Substitutions in a minibinder against transcription-repair coupling factor

The target is transcription-repair coupling factor from Bacteroidota.

Target sequence: MSSLQKGFVHTVFFWLKEKDNAEHRAGLRAGILKLAENELIATAHVGAPADTNREVIDSTFDFSITFIFKNKADHDEYQIHPKHLVFIDTCAHLWTKVQVYDAEGL

Starting binder sequence: GPEPTPAQIRRAAARFAKAEKRFKAARQRNPDGQASQISFFQEQIADLQEELRTASGSVRRDAEDMLEYARRNLRIVRVDPSAFQA

Structure prediction before any mutation:
């Protein structure tokens, strides 16, 4: 029996409309941190660009999330969860771009 | 980018908490998922319109942006509530 659990990994990178607007940065940070409190998320990481500088590294985003769900069904429920709706309502006007990567465990 | 001050962080958290309270009230009034989403955005629009009666400067610009998005989101939830993303 494998010791590895399969999971569903939802990864999002956010780009602010106004990178020099500290109020907007505070708003998106606060919203992301509140979103991460959703109990459907088994493991959460919230980040900003690391101090790394190789050619293959894209450090142009402002914030990242990596949320690991037990399965795809929990991720799908997260997408329609009240906390996700509140996040969209309070934060979607702050970003110019998001990039999403969804990965199923092997 | 610029690091936000503690006051800016607290203000952002308060805005999020207010939205959470609004959604909870909407769900209590309309337990149906789509209906509660519609009520949520309708009440958000009304609150933003009231805020704009006295808002100025960057606070006004942010409220105007939020209002535009709330109106767009209301149209979306009436047709396809699963169309949200991020």
């Amino acid at each position: 029996m494998s010791s590895l659990q399969k999971g569903f990994v939802h990864t999002v990178f956010f780009w602010l409309k106004e990178k020099d607007n500290a109020e907007h940065r505070a708003g998106l940070r606060a919203g992301i941190l509140k979103l991460a409190e959703n109990e459907l998320i088994a493991t959460a990481h919230v980040g900003a660009p690391a101090d790394t500088n190789r050619e293959v590294i894209d450090s142009t985003f402002d914030f990242s999330i990596t949320f690991i769900f037990k399965n795809k069904a929990d991720h799908d429920e997260y997408q329609i969860h009240p906390k996700h709706l509140v996040f969209i309502d309070t934060c979607a006007h702050l970003w110019t771009k998001v990039q999403v990567y969804d990965a199923e465990g092997l | 980018g610029p690091e936000p001050t503690p006051a800016q962080i607290r203000r952002a958290a308060a805005r999020f908490a207010k939205a959470e309270k609004r959604f909870k009230a909407a769900r209590q009034r309309n337990p149906d998922g789509q209906a509660s989403q519609i009520s949520f955005f309708q009440e958000q629009i009304a609150d933003l319109q009231e805020e704009l009666r006295t808002a100025s400067g960057s606070v006004r610009r942010d409220a105007e942006d939020m209002l535009e998005y709330a109106r767009r989101n209301l149209r979306i939830v009436r047709v396809d509530p699963s169309a949200f993303q991020a």

All structures here are predicted, and each outcome comes from comparing modelled interfaces, not from measurement.

Trial 1. Q44->Y, in the binder's second helix, makes the design far less likely to bind, by the model. The glutamine lies against target D89 and hydrogen bonds to it, whereas the tyrosine variant cannot be placed reliably on the target. The ring may be too bulky for this polar site. The starting design remains the incumbent.

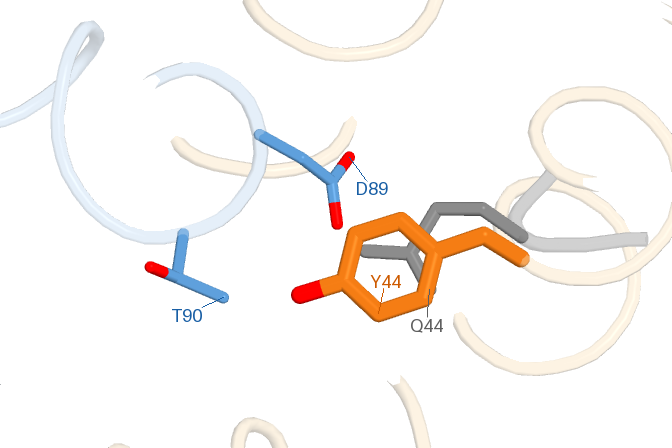
Binder Q44->Y near target D89 and T90, with the variant overlaid on the earlier pose (old side chain gray, new one orange, target residues blue). These views use one predicted model apiece and draw its polar contacts as dashes; the text goes by what most predictions agree on, which may be fewer bonds.

Trial 2. With Q85->P in the binder's C-terminal loop, the model finds binding far more likely. The glutamine only grazes target Q79, H84 and I88, while the proline rests on I88 and makes a backbone hydrogen bond to H84. Its neighbour, binder A86, gains contact with target F14 and a backbone hydrogen bond to target Y78. Proline restricts the backbone, which plausibly holds the tail in a shape that suits this surface. The variant becomes the incumbent.

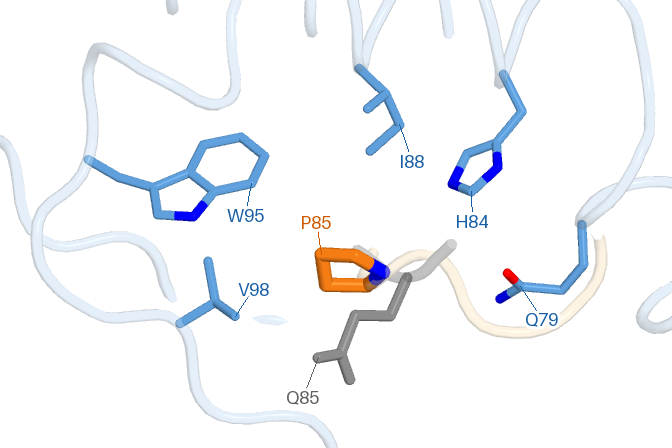
Binder Q85->P among target Q79, H84, I88, W95 and V98.

Trial 3. Q8->A and R22->Q, both in the binder's first helix, leave the predicted likelihood of binding about the same. Alanine keeps the contact with target E23 but not A22. Position 22 gives up its salt bridge to target D89, and binder Q44 loses its hydrogen bond to that residue. Either these losses cost little here or the substitutions offset each other. Neither is carried forward.

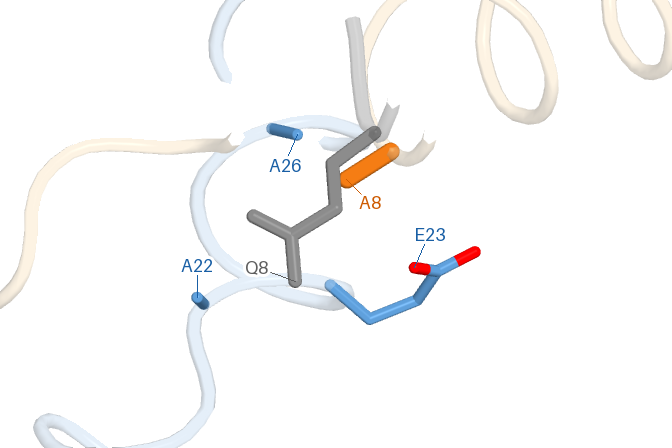
Binder Q8->A beside target A22, E23 and A26.

Trial 4. D62->Y in the binder's third helix, paired with A86->N at its C-terminus, is far less likely to bind according to the model. Tyrosine trades a hydrogen bond to target H24 for broader packing across E23, H24 and L94. Asparagine loses the alanine's backbone hydrogen bonds to target H10 and Y78 and its packing against V12 and F14. The dislodged terminus is a plausible cause, though the two effects cannot be separated. The incumbent stays.

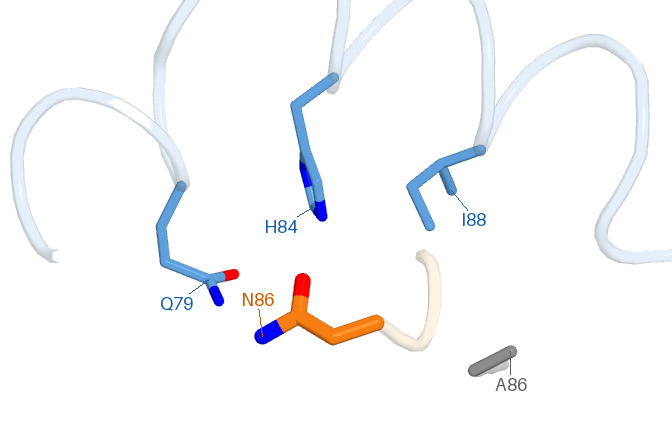
Binder A86->N near target Q79, H84 and I88, with the old binder overlaid on the new pose.

Trial 5. E20->L, in the binder's first helix, sharply lowers the modelled chance of binding and is dropped. Both side chains touch target V86, so the local contact does not explain the result. Elsewhere, binder R22 loses its salt bridge to target D89 and binder F40 leaves target L85, which may reflect a shift in how the helices sit.

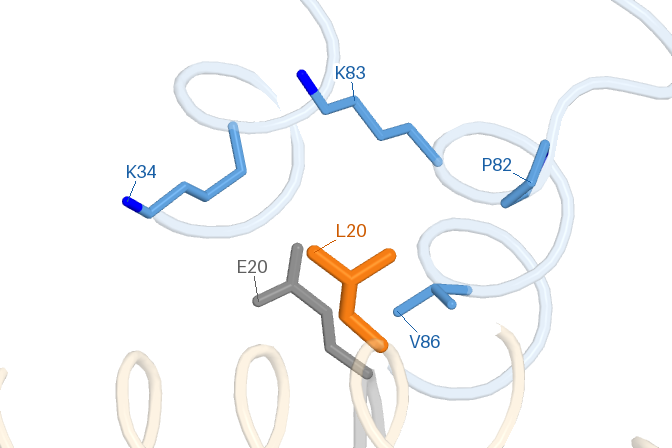
Binder E20->L with target K34, P82, K83 and V86.

Trial 6. The binder tail takes S82->T and P85->E, and the model rates it less likely to bind. Position 82 only brushes the target either way. Glutamate hydrogen bonds to target W95 but gives up the proline's contacts with H84 and I88, and binder A86 loses its backbone bond to target Y78. One new polar contact seems a poor exchange for a well-seated tail, although the threonine may share the cost. The incumbent is unchanged.

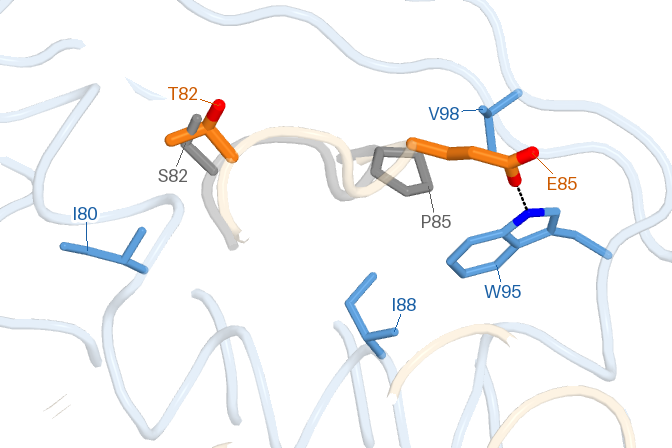
Binder P85->E and S82->T near target I80, I88, W95 and V98.

Trial 7. Combining R22->N in the binder's first helix with P81->G in its tail makes binding less likely in the prediction. Asparagine loses the salt bridge to target D89, glycine loses a faint contact with target Q79 and I80, and binder A86 comes off target F14. The missing charge and a more flexible tail could each contribute. Both substitutions are set aside.

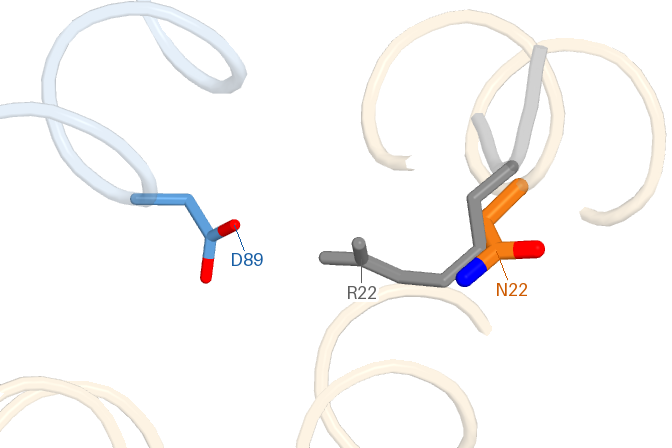
Binder R22->N beside target D89.

Trial 8. F84->H, in the binder tail, gives a design the model considers far less likely to bind. Phenylalanine covers target L85 and I88, while histidine reaches only L85. A more polar ring probably suits these aliphatic side chains poorly, and the lost I88 contact may matter in particular. The incumbent holds.

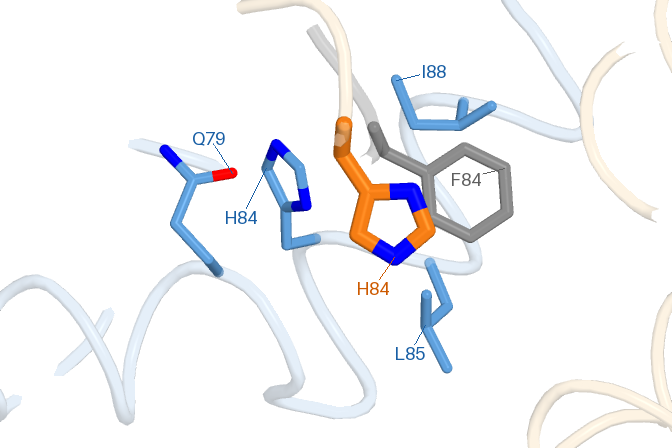
Binder F84->H among target Q79, H84, L85 and I88.

Trial 9. After P85->L in the binder tail, predicted binding is far less likely. Leucine merely skims target Q79 and H84, with neither the backbone hydrogen bond to H84 nor the packing against I88. Since leucine is also nonpolar, proline's advantage appears to come from its shape and backbone constraint. P85 is retained.

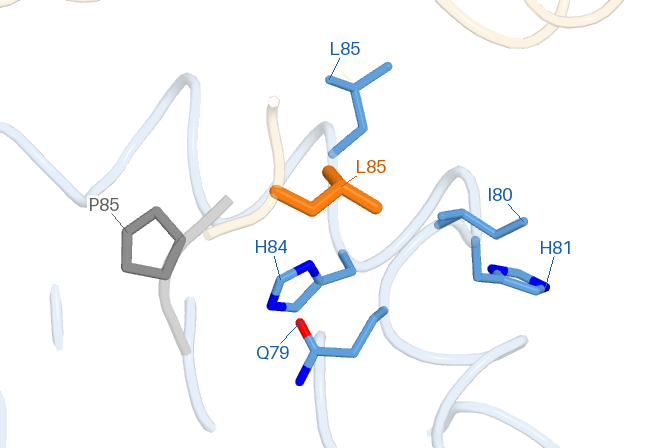
Binder P85->L near target Q79, I80, H81, H84 and L85, with the old binder overlaid on the new pose.

Trial 10. P81->F, earlier in the same binder loop, leaves the design far less likely to bind, by the model. The ring settles against target I80, which the proline hardly reaches, so the contacts do not account for the drop. Proline may be helping to shape the loop, and it stays in the incumbent.

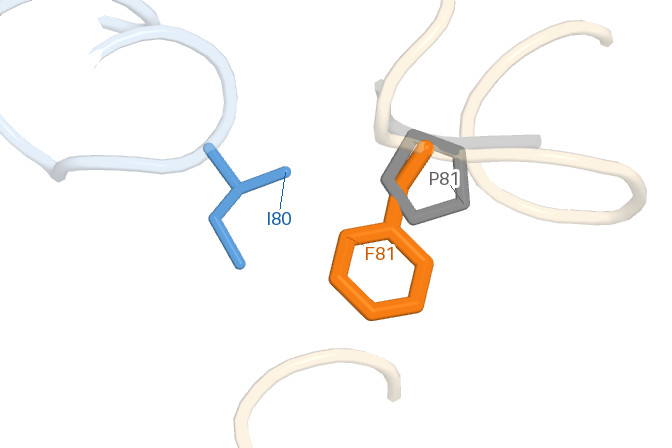
Binder P81->F beside target I80.

Trial 11. With Y69->D in the binder's third helix, the computed likelihood of binding falls steeply. Aspartate still touches target A92 and H93 and even adds a hydrogen bond to the H93 backbone. A small charged group presumably covers less surface than the ring and is costly to remove from water. The substitution is not kept.

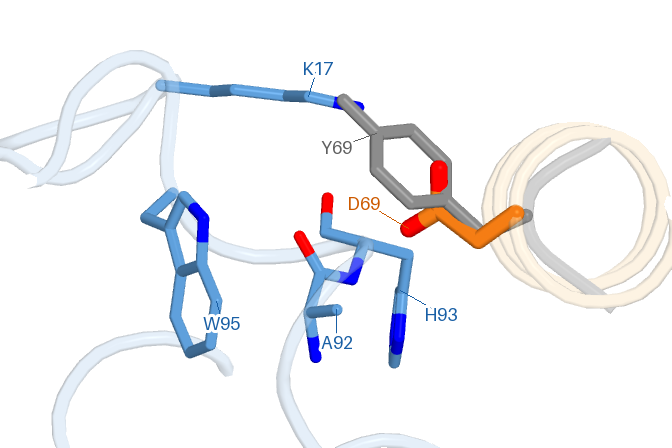
Binder Y69->D with target K17, A92, H93 and W95.

Trial 12. P4->N in the binder's N-terminal loop and Q37->G in its second helix leave the design about as likely to bind in the model. Asparagine keeps the contact with target A26 and adds a hydrogen bond to the backbone of target A22, while glycine nearly loses touch with target L85. Binder P2 and Q8 shed contacts as binder F23 and F84 gain them, so the changes may balance. The incumbent stands.

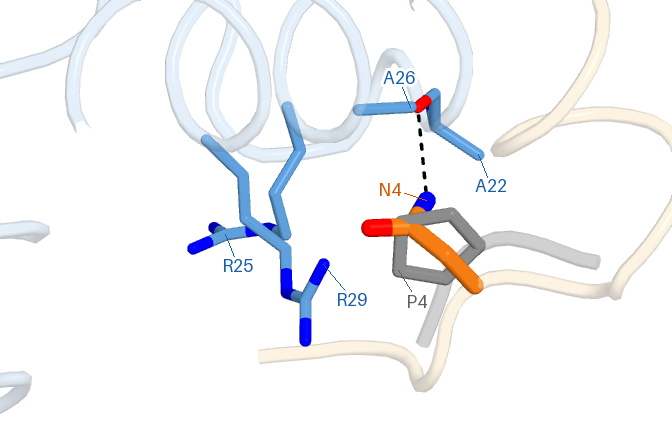
Binder P4->N near target A22, R25, A26 and R29.

Trial 13. F23->A and F40->H, in the binder's first and second helices, together make binding more likely, by the model. Alanine largely withdraws from target P82 and L85. Histidine stays against target L85 and D89, loses V86 and adds a hydrogen bond to D89. Binder A19 now meets target V86 and D89, and binder R27 reaches target P82, suggesting that less bulk lets the first helix settle closer. Neither substitution can be credited alone, and both enter the new incumbent.

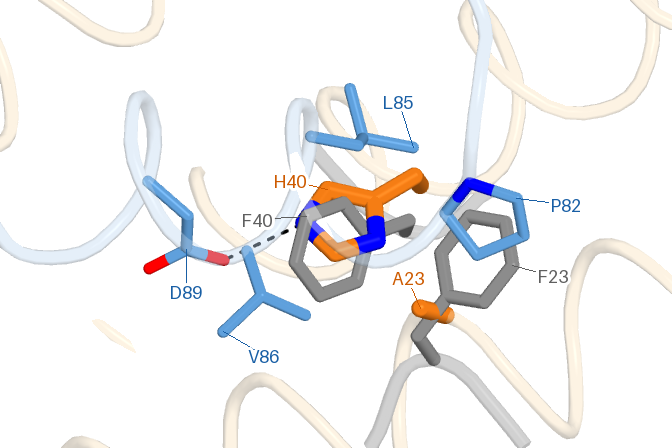
Binder F40->H and F23->A facing target P82, L85, V86 and D89.

Trial 14. H40->M, in the binder's second helix, is predicted to be less likely to bind. Methionine keeps the contact with target L85 but neither touches D89 nor hydrogen bonds to it, and binder A19 leaves target V86. This supports the idea that position 40 benefits from a hydrogen bond donor next to the carboxylate. H40 stays.

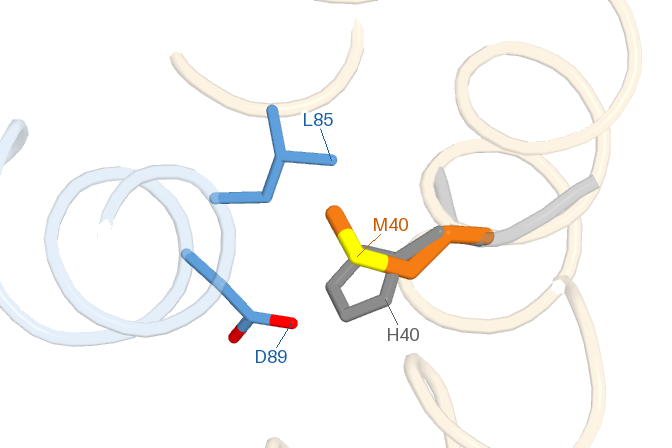
Binder H40->M beside target L85 and D89.

Trial 15. R22->N, now alone in the binder's first helix, reduces the modelled likelihood of binding. The salt bridge to target D89 disappears, as does the packing of binder H40 against that residue. Glutamine lost the same bridge without a net penalty in trial 3, so the cost may depend on the other substitutions present or on asparagine's poorer fit in a helix. The incumbent keeps R22.

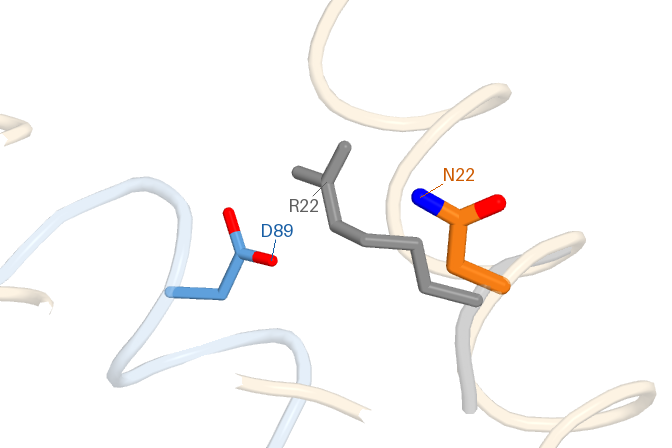
Binder R22->N with target D89.

Trial 16. F84->L, in the binder tail, yields a design the model finds more likely to bind. Leucine gives up the ring's contacts with target H84 and L85, keeps I88 and makes a backbone hydrogen bond to Q79. Binder P85 also regains its backbone bond to target H84 and its packing against I88. Read alongside trial 8, this suggests that position 84 needs a nonpolar contact with I88, and that a smaller side chain leaves the tail room to settle. The variant becomes the incumbent.

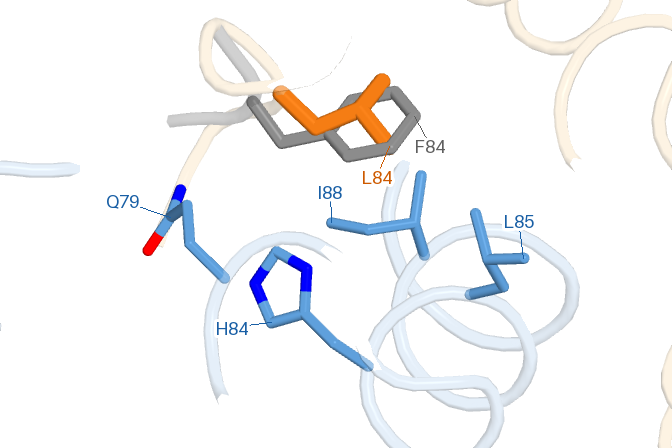
Binder F84->L among target Q79, H84, L85 and I88.

The best design of the series carries F23->A, F40->H, F84->L and Q85->P. By the model, it is far more likely to bind than the start, and its interface is predicted with confidence.

Final binder sequence: GPEPTPAQIRRAAARFAKAEKRAKAARQRNPDGQASQISHFQEQIADLQEELRTASGSVRRDAEDMLEYARRNLRIVRVDPSALPA

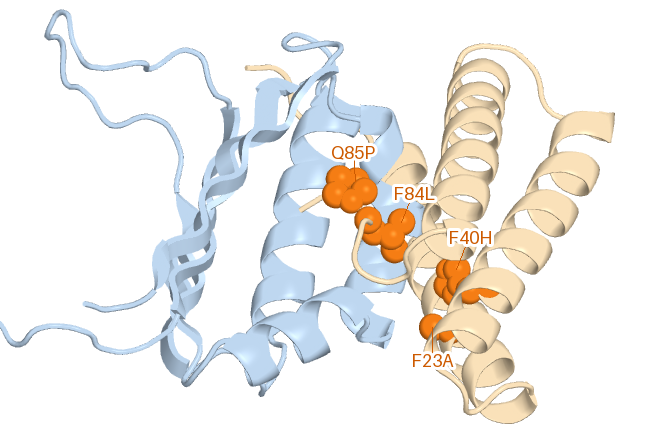
The whole final complex, with the target pale blue, the binder pale orange and the side chains that differ from the start as orange spheres.

The predictions favor a binder whose C-terminal tail is constrained and carries compact nonpolar side chains. Binder L84 and P85 rest on target I88, and binder A86 on target F14, while their backbones hydrogen bond to target Q79, H84, H10 and Y78. Proline is preferred at binder position 81 too, despite its minimal contact.

Along the helices, the predictions favor polar partners around target D89: hydrogen bonds from binder Q44 and H40 and, with more mixed support, a salt bridge from binder R22. The histidine is favored together with a small residue at binder position 23. Binder Y69 supplies an aromatic surface for target A92 and H93, and glutamate is preferred to leucine at binder position 20. Binder positions 4, 8 and 37 look more tolerant, though each is changed only as part of a pair.

On the binder, the model argues against large rings at 44 and 81, histidine at 84, aspartate at 69 and replacing the proline at 85. An added contact is not enough to justify a substitution, since several variants gain one and are still predicted to be less likely to bind.